# Side-chain swaps in a nanobody against a DUF5339 protein

The target is a DUF5339 domain-containing protein from Gammaproteobacteria.

Target sequence, possibly a single domain of the protein: MKPLLLSLLLLPAVAFANPTKMADDYCDTFKDISIKAYDTKEPAEKIAKDAVASLNAKKFDFAKLEATEAQFTEGTIEVVNSLRDAKAEIGSRAEFQEGLTQIVAACKIQLTSALEEQKK

Starting nanobody, numbered sequentially along its chain: QVQLVESGGGSVQPGESLRLSCQASGRTVSDLVMAWYRQAPGKQRELVARILFFDITKYGDSAWGRFTISRDNTRNTVYLQMTSLNVEDTAVYYCNGNAPPLLIPSERFTYWGRGTQVTVSS

Structure prediction before any mutation:
Amino acid sequence: MKPLLLSLLLLPAVAFANPTKMADDYCDTFKDISIKAYDTKEPAEKIAKDAVASLNAKKFDFAKLEATEAQFTEGTIEVVNSLRDAKAEIGSRAEFQEGLTQIVAACKIQLTSALEEQKK
Amino acid sequence: QVQLVESGGGSVQPGESLRLSCQASGRTVSDLVMAWYRQAPGKQRELVARILFFDITKYGDSAWGRFTISRDNTRNTVYLQMTSLNVEDTAVYYCNGNAPPLLIPSERFTYWGRGTQVTVSS
Repeated sequence: MKPLLLSLLLLPAVAFANPTKMADDYCDTFKDISIKAYDTKEPAEKIAKDAVASLNAKKFDFAKLEATEAQFTEGTIEVVNSLRDAKAEIGSRAEFQEGLTQIVAACKIQLTSALEEQKK
Repeated sequence: QVQLVESGGGSVQPGESLRLSCQASGRTVSDLVMAWYRQAPGKQRELVARILFFDITKYGDSAWGRFTISRDNTRNTVYLQMTSLNVEDTAVYYCNGNAPPLLIPSERFTYWGRGTQVTVSS
């Protein structure tokens, strides 16, 4: 009895990243960063710090992107500043929202697919 | 998988113009952060131009005011229009694409073309 149960317990699935969950967590964080950049005057460093805290609370693994928390922080600051510099060219709030919805949807599809391919 | 193929390189005289093209396959260029880099002999690869989400453009110091990056989603192509070329612009020019994550230059999600030679000589 114990050997059969131990056999089942000794073959735990190697923990694989859940590509869909990872993509959702990352791409939804990108959405929140973009909304804060467009809608608020929060300092870019604060937006980045809060985004990192959110991902860490979800136990997001930056190493799966071959990246570090620091690289993500720096990239986020760059995106916030770039988006604010281009705000007038993006157009109305509705145009921003439409574009962001499409970008986030593409982000989820592409990142899920890339993470699934990398596991092979 | 994404493939990027550059074209439009060649030999020109100083002051002339060239238009480089980067045709993508396997993914749409509107879904990538696209860029042009160049590498001259004996030098490090450097950013020439980048086009981000919302068509936000950024330029390296050497390209400022002379080069323009653009994107044509119907042809799935990114362009580099180069004007007022000089001998210092002689290099291999590389097309580059990054899948989302849009915020991180990660080699895992980065795609490179094989490059196209631009030669500027009198």

However plausible they look, the structures and binding effects described here are all computed predictions, not measurements.

1. What happens when the binder takes two swaps, Arg50 to Pro in CDR2 and Ser106 to Thr in CDR3? Predicted affinity is far lower than for the starting design, which remains the incumbent. Originally, Arg50 only grazes the target's Glu78, and Ser106 hydrogen-bonds to the backbone of target Leu65. The variant cannot be placed reliably, so its contacts are unknown. Threonine keeps a hydroxyl, whereas proline removes a charge and constrains the backbone. That makes proline the likelier culprit, though the round does not separate them.

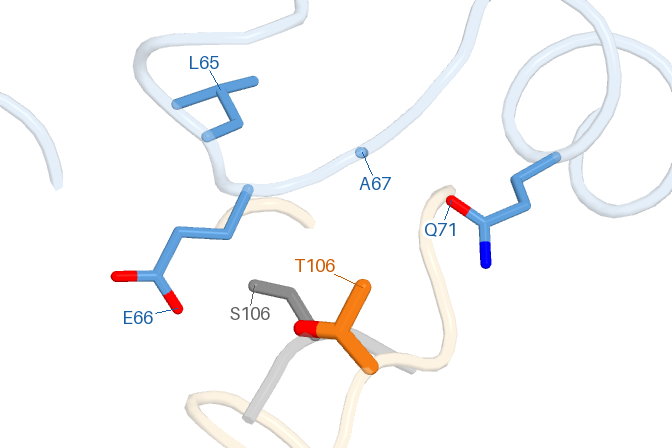
Ser106 to Thr beside target Leu65, Glu66, Ala67 and Gln71, with the old side chain in gray, the new one in orange and target residues in blue. These views use one predicted model apiece and draw its polar contacts as dashes; the description keeps to bonds found in a majority of the models.

2. How does the binder fare with Phe53 to Leu in CDR2 and Ile104 to Val in CDR3? The pair is predicted to weaken binding and is dropped. Phe53 lies against the target's Phe30, Val79 and Ile103, but leucine no longer reaches Val79. Ile104 touches target Tyr26 and Ala67, while valine trades Tyr26 for Phe72. Both swaps keep the hydrophobic character with a smaller side chain, so a looser fit is a reasonable explanation.

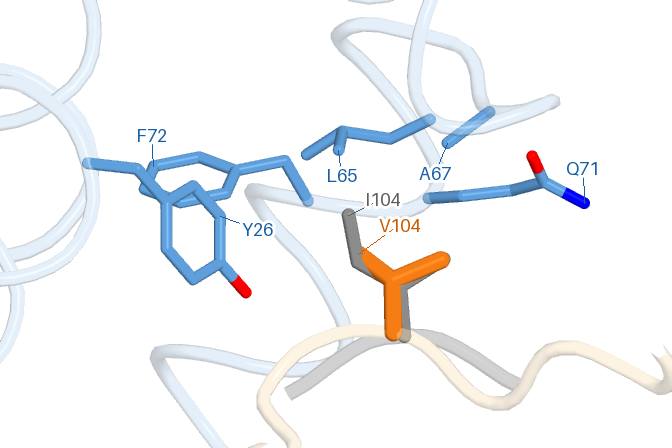
Ile104 to Val, with target Tyr26, Leu65, Ala67, Gln71 and Phe72.

3. What comes of Phe54 to Gly in CDR2 together with Leu103 to His in CDR3? Predicted affinity decreases, and the incumbent stays. The binder's Phe54 nestles among target Ile90, Phe96, Gly99, Leu100 and Ile103, a largely nonpolar patch well suited to an aromatic ring. Its Leu103 merely brushes target Gln71 and Gly75. The variant has no trustworthy modelled position, but glycine has no side chain to cover that patch, which probably explains some of the loss.

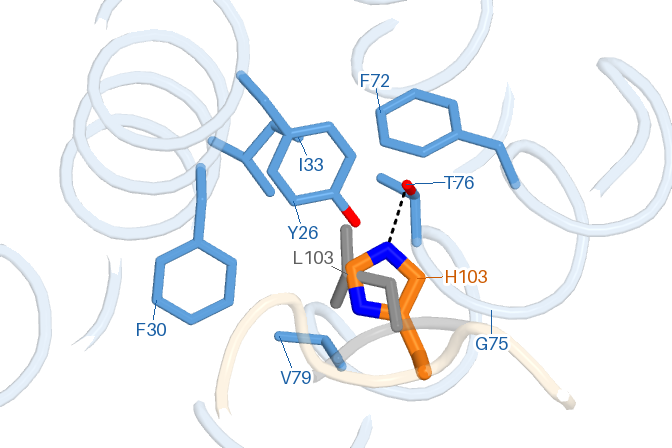
Leu103 to His, with target residues including Phe72, Gly75, Thr76 and Val79.

4. What is the effect of two CDR3 swaps, Leu103 to Phe and Phe109 to Ser? The result is a large predicted loss, and neither is kept. In the incumbent, Phe109 rests on the target's Leu65, Leu111, Ala114 and Leu115. A small, polar serine would be a poor partner for these greasy helical residues. The bulkier ring at binder position 103 may also matter, and with the variant's placement uncertain, the two effects cannot be told apart.

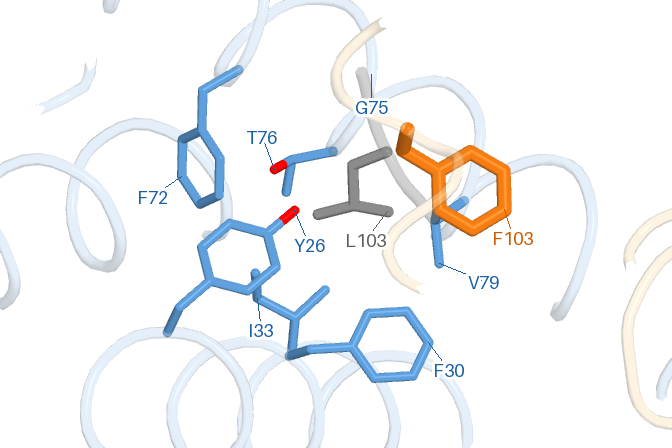
Leu103 to Phe, shown among target residues including Phe30, Phe72, Gly75 and Val79.

5. Where do the binder swaps Phe53 to Asn and Leu103 to Ala lead? They are predicted to weaken binding sharply and are discarded. Again, no dependable arrangement of the complex emerges. Asparagine would offer a polar amide to the target's Phe30, Val79 and Ile103, whose side chains cannot satisfy its hydrogen bonds. Alanine shortens a residue that has little contact here. Since every swap at binder position 103 so far accompanies the loss of a phenylalanine, that position's own preference remains unclear.

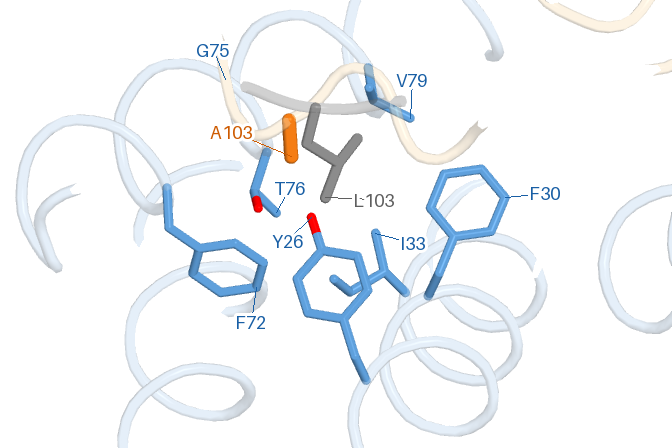
Leu103 to Ala, near target residues including Phe72, Gly75, Thr76 and Val79.

6. How do Ala99 to Leu and Arg108 to Ile, both in CDR3, affect the design? Predicted affinity increases, and this variant becomes the incumbent. Ala99 hardly reaches the target's Gln110, whereas leucine settles against it. Ile108 lacks the backbone hydrogen bond that Arg108 makes to target Glu66, but it still touches Glu66 and Gln118 and adds Leu65. The binder's Arg27, in CDR1, also gains a hydrogen bond to Gln110. The extra nonpolar contact plausibly helps, although the credit belongs to the pair.

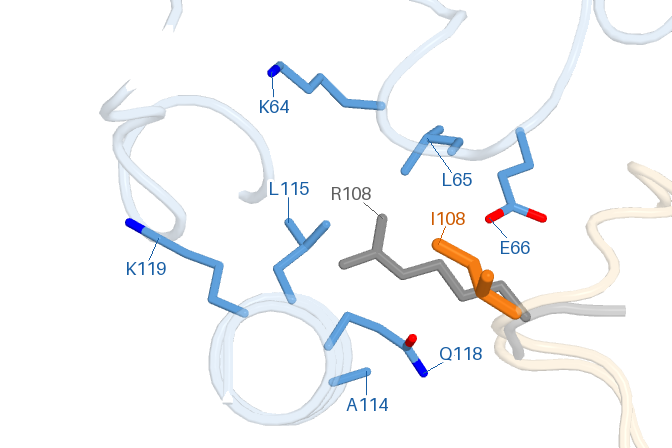
Arg108 to Ile, with target residues including Leu65, Glu66, Leu115 and Gln118.

7. What follows from Pro101 to Leu and Glu107 to Asp in CDR3? Predicted affinity is essentially unchanged, so the incumbent holds. Pro101 touches the target's Tyr26, Phe30 and Cys107. Leucine keeps the first two and adds a backbone hydrogen bond to Tyr26, but loses Cys107. Meanwhile, Glu107 only skims target Glu66, while aspartate brings a negative charge close to that acidic residue. A benefit and a repulsion may cancel, or both swaps may matter little.

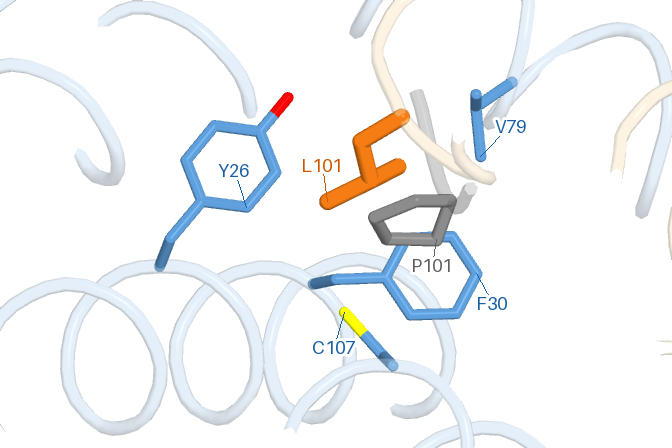
Pro101 to Leu, with target Tyr26, Phe30, Val79 and Cys107.

8. What if the binder combines Phe53 to Leu with Pro101 to Asp? Predicted affinity falls steeply, and the swaps are set aside. Both original residues lean on the target's Phe30, and the variant yields no credible bound structure. Leucine at position 53 was already part of the predicted loss in round 2. Aspartate at 101 would add a charge to a mostly nonpolar site, where giving up its surrounding water could be costly.

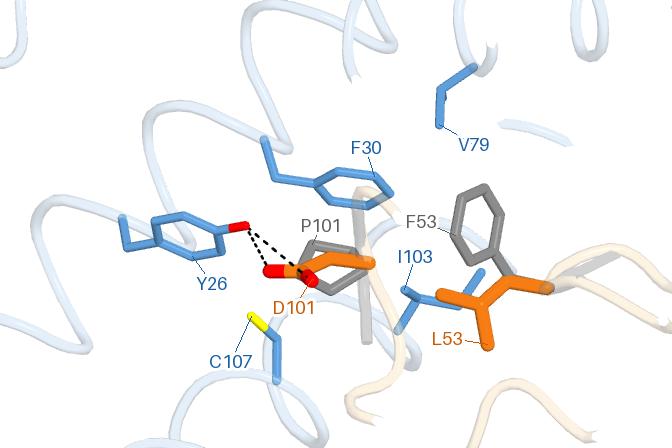
Pro101 to Asp and Phe53 to Leu, with target Tyr26, Phe30, Val79, Ile103 and Cys107.

9. How do the adjacent CDR3 swaps Pro100 to Asp and Pro101 to Leu turn out? They bring a predicted gain, and both enter the incumbent. Pro100 has only glancing contact with the target's Tyr26 and Cys107, while aspartate sits against Tyr26 and hydrogen-bonds to it. Leu101 covers target Phe30 and Cys107 but gives up proline's contact with Tyr26. Elsewhere, binder Leu102 picks up target Ile33, and binder Phe109 loses target Leu115. Because Leu101 brought no net predicted gain in round 7, Asp100 may be important, but neither round tests a swap alone.

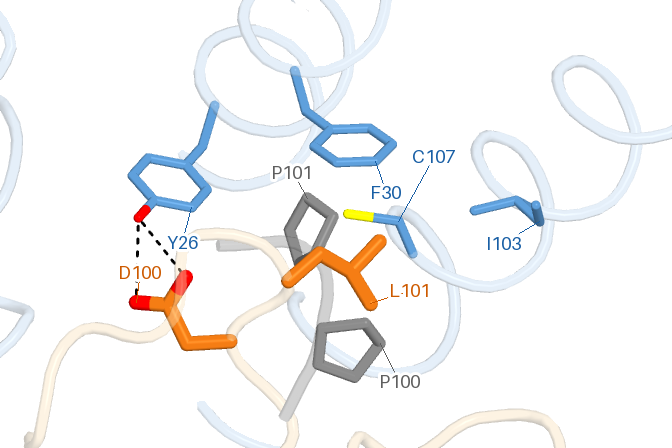
Pro101 to Leu and Pro100 to Asp, with target Tyr26, Phe30, Ile103 and Cys107.

10. What do Lys58 to Ser in CDR2 and Ile104 to Gln in CDR3 do? The pair is predicted to be harmless but brings no clear gain, and it is not carried forward. By now Lys58 scarcely meets the target's Ser82, and serine finds no lasting partner. Ile104 touches target Ala67, Gln71 and Phe72, whereas glutamine keeps only Phe72 and forms a hydrogen bond to Tyr26. That bond may make up for the lost packing, suggesting that position 104 can accept a polar side chain.

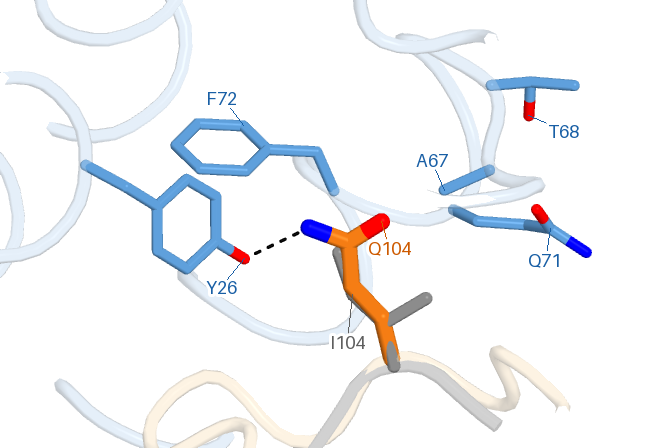
Ile104 to Gln, with target Tyr26, Ala67, Thr68, Gln71 and Phe72.

11. How does the binder respond to Phe53 to Trp and Phe109 to Val? Predicted affinity is lower, leaving the incumbent in place. Tryptophan retains the contacts Phe53 now makes with target Phe30, Val79, Leu83 and Ile103, and adds Ser82. Valine, however, loses target Leu65 and Ala114 and only grazes Leu111. The binder's Ile56, Asp100 and Leu102 also lose packing against target Ser82, Tyr26 and Ile33, respectively. Valine appears too short for its site, and the larger tryptophan may disturb its neighbours.

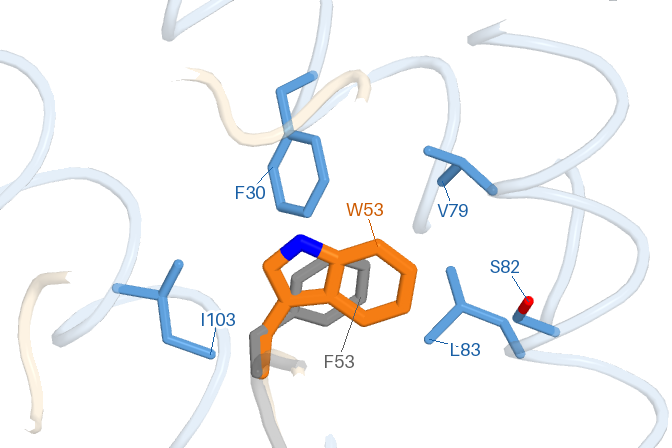
Phe53 to Trp, with target Phe30, Val79, Ser82, Leu83 and Ile103.

12. What results from Leu52 to Ile in CDR2 and Ser106 to Gln in CDR3? These swaps are predicted to strengthen binding, and the variant takes over as the incumbent. Leu52 has no consistent contact, and isoleucine just brushes the target's Ser82. Glutamine preserves serine's hydrogen bond to the backbone of target Leu65, while its longer side chain also lies against Glu66. In addition, binder Lys58 forms a salt bridge with target Glu78. The added packing and charge pairing could both contribute, but neither swap is isolated.

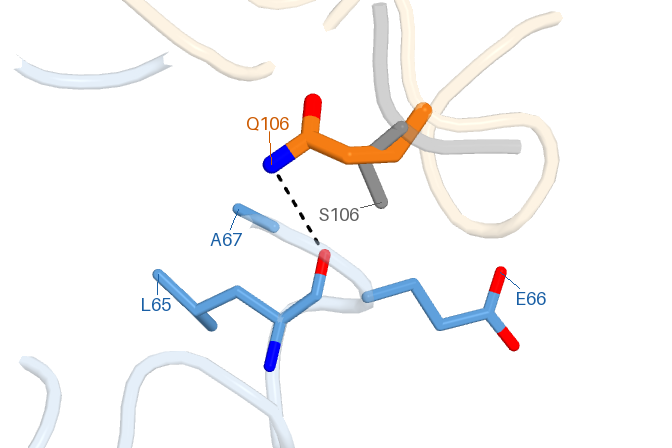
Ser106 to Gln, with target Leu65, Glu66 and Ala67.

13. What about Phe53 to Leu alongside Phe54 to Trp in CDR2? Together they are predicted to be very harmful, and the incumbent stands. Leucine keeps the target's Phe30 and Ile103 but loses Val79 and Leu83. Tryptophan keeps target Leu83, Ile90, Phe96 and Leu100 but, despite its size, loses Gly99 and Ile103. Elsewhere, binder Asp31 trades packing on target Gln110 for a hydrogen bond, and binder Leu101 and Phe109 pick up target Ile103 and Leu115, respectively. These changes apparently cannot offset a poorer fit in CDR2.

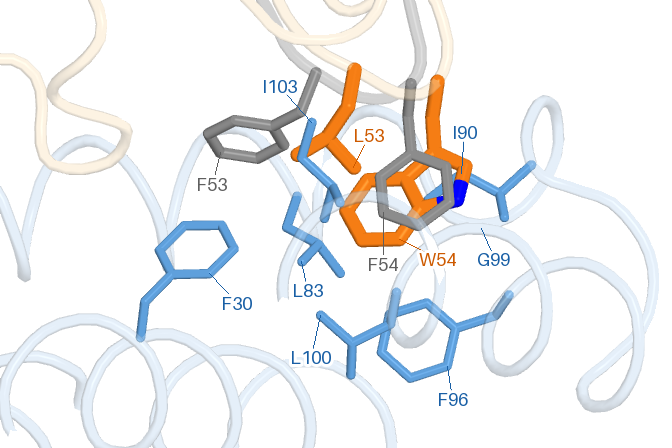
Phe54 to Trp and Phe53 to Leu, with target residues including Phe30, Leu83, Ile90, Phe96 and Ile103.

14. How does the design fare with Arg50 to Ile in CDR2 and Leu102 to Ile in CDR3? Predicted affinity decreases greatly, so neither is adopted. In the incumbent, Arg50 forms a salt bridge with the target's Glu78, which uncharged isoleucine cannot replace. Leu102 sits among target Tyr26, Phe30, Ile33, Phe72 and Val79, while isoleucine loses Ile33 and Val79 and gains Gly75. Binder Leu103 also comes away from target Glu78 and Val79, and binder Ile104 from Ala67, although binder Lys58 gains a hydrogen bond to target Ser82. The missing charge and isoleucine's earlier branch point at 102 may both be responsible.

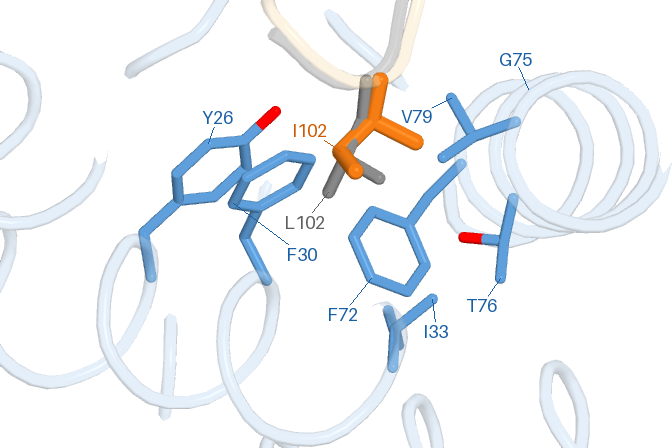
Leu102 to Ile, with target residues including Tyr26, Phe30, Ile33, Phe72, Gly75 and Val79.

15. What happens with Leu99 to Arg and Asp100 to Asn in CDR3? The outcome is a large predicted loss, and the incumbent is retained. Arginine leaves the target's Gln110, where leucine rests, to touch Ala114 and form a salt bridge with Glu117. Asparagine keeps aspartate's hydrogen bond to target Tyr26 but not its close packing. Binder Arg27 gains a hydrogen bond to target Ser113, while binder Gln106 loses its bond to the backbone of target Leu65. CDR3 may sit less well, though the contacts do not fully explain the size of the loss.

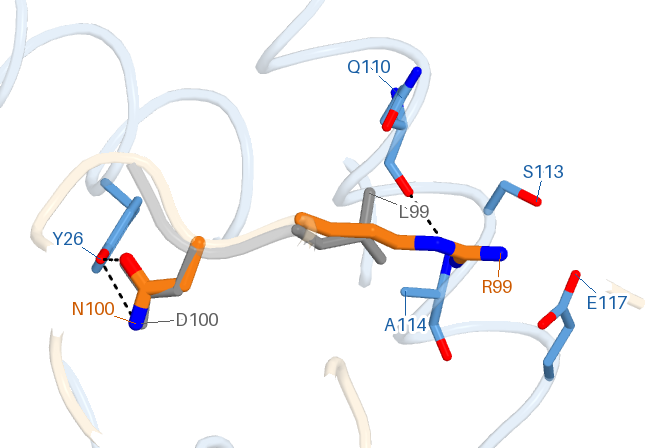
Leu99 to Arg and Asp100 to Asn, with target Tyr26, Gln110, Ser113, Ala114 and Glu117.

The best design overall comes from round 12. It carries Leu52 to Ile, Ala99 to Leu, Pro100 to Asp, Pro101 to Leu, Ser106 to Gln and Arg108 to Ile. Its predicted affinity is far higher than that of the starting nanobody, and its interface is modelled with confidence.

Final sequence: QVQLVESGGGSVQPGESLRLSCQASGRTVSDLVMAWYRQAPGKQRELVARIIFFDITKYGDSAWGRFTISRDNTRNTVYLQMTSLNVEDTAVYYCNGNLDLLLIPQEIFTYWGRGTQVTVSS

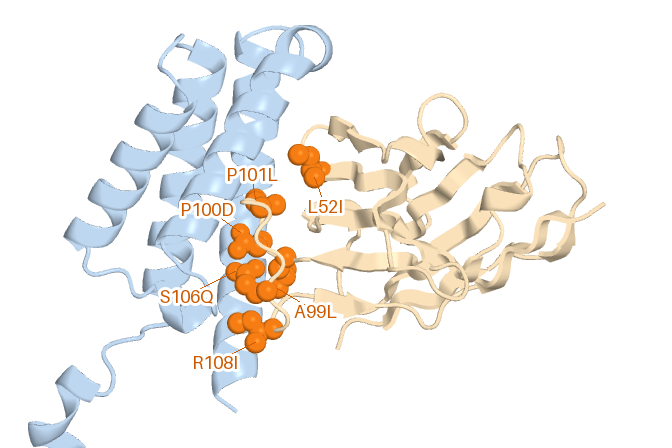
The whole final complex, with the target in pale blue, the binder in pale orange and side chains that differ from the start as orange spheres.

What, then, does this target want from a binder? The predictions favor well-fitted hydrophobic side chains against its helices. In CDR2, that means Phe53 against target Phe30, Val79, Leu83 and Ile103, and Phe54 in the patch around target Ile90, Phe96 and Leu100. In CDR3, they favor Leu101 and Leu102 around target Phe30, and Phe109 against target Leu65, Leu111 and Ala114. Leu99 and Ile108 extend the packing to target Gln110 and Leu65.

Polar binder residues are favored where they have a partner: Arg50 and Lys58 with target Glu78, Asp100 with Tyr26, Gln106 with the backbone of Leu65, and Arg27 with Gln110. Binder positions 58 and 104 showed some tolerance when changed together.

Since every round paired two swaps, the cautions are inferences. The predictions argue against shrinking the binder's Phe53, Phe54 or Phe109, removing Arg50, placing a negative charge at 101, or replacing Leu102 with isoleucine. They give no support to tryptophan at 53 or 54, or to trading the packing at 99 and 100 for a new salt bridge.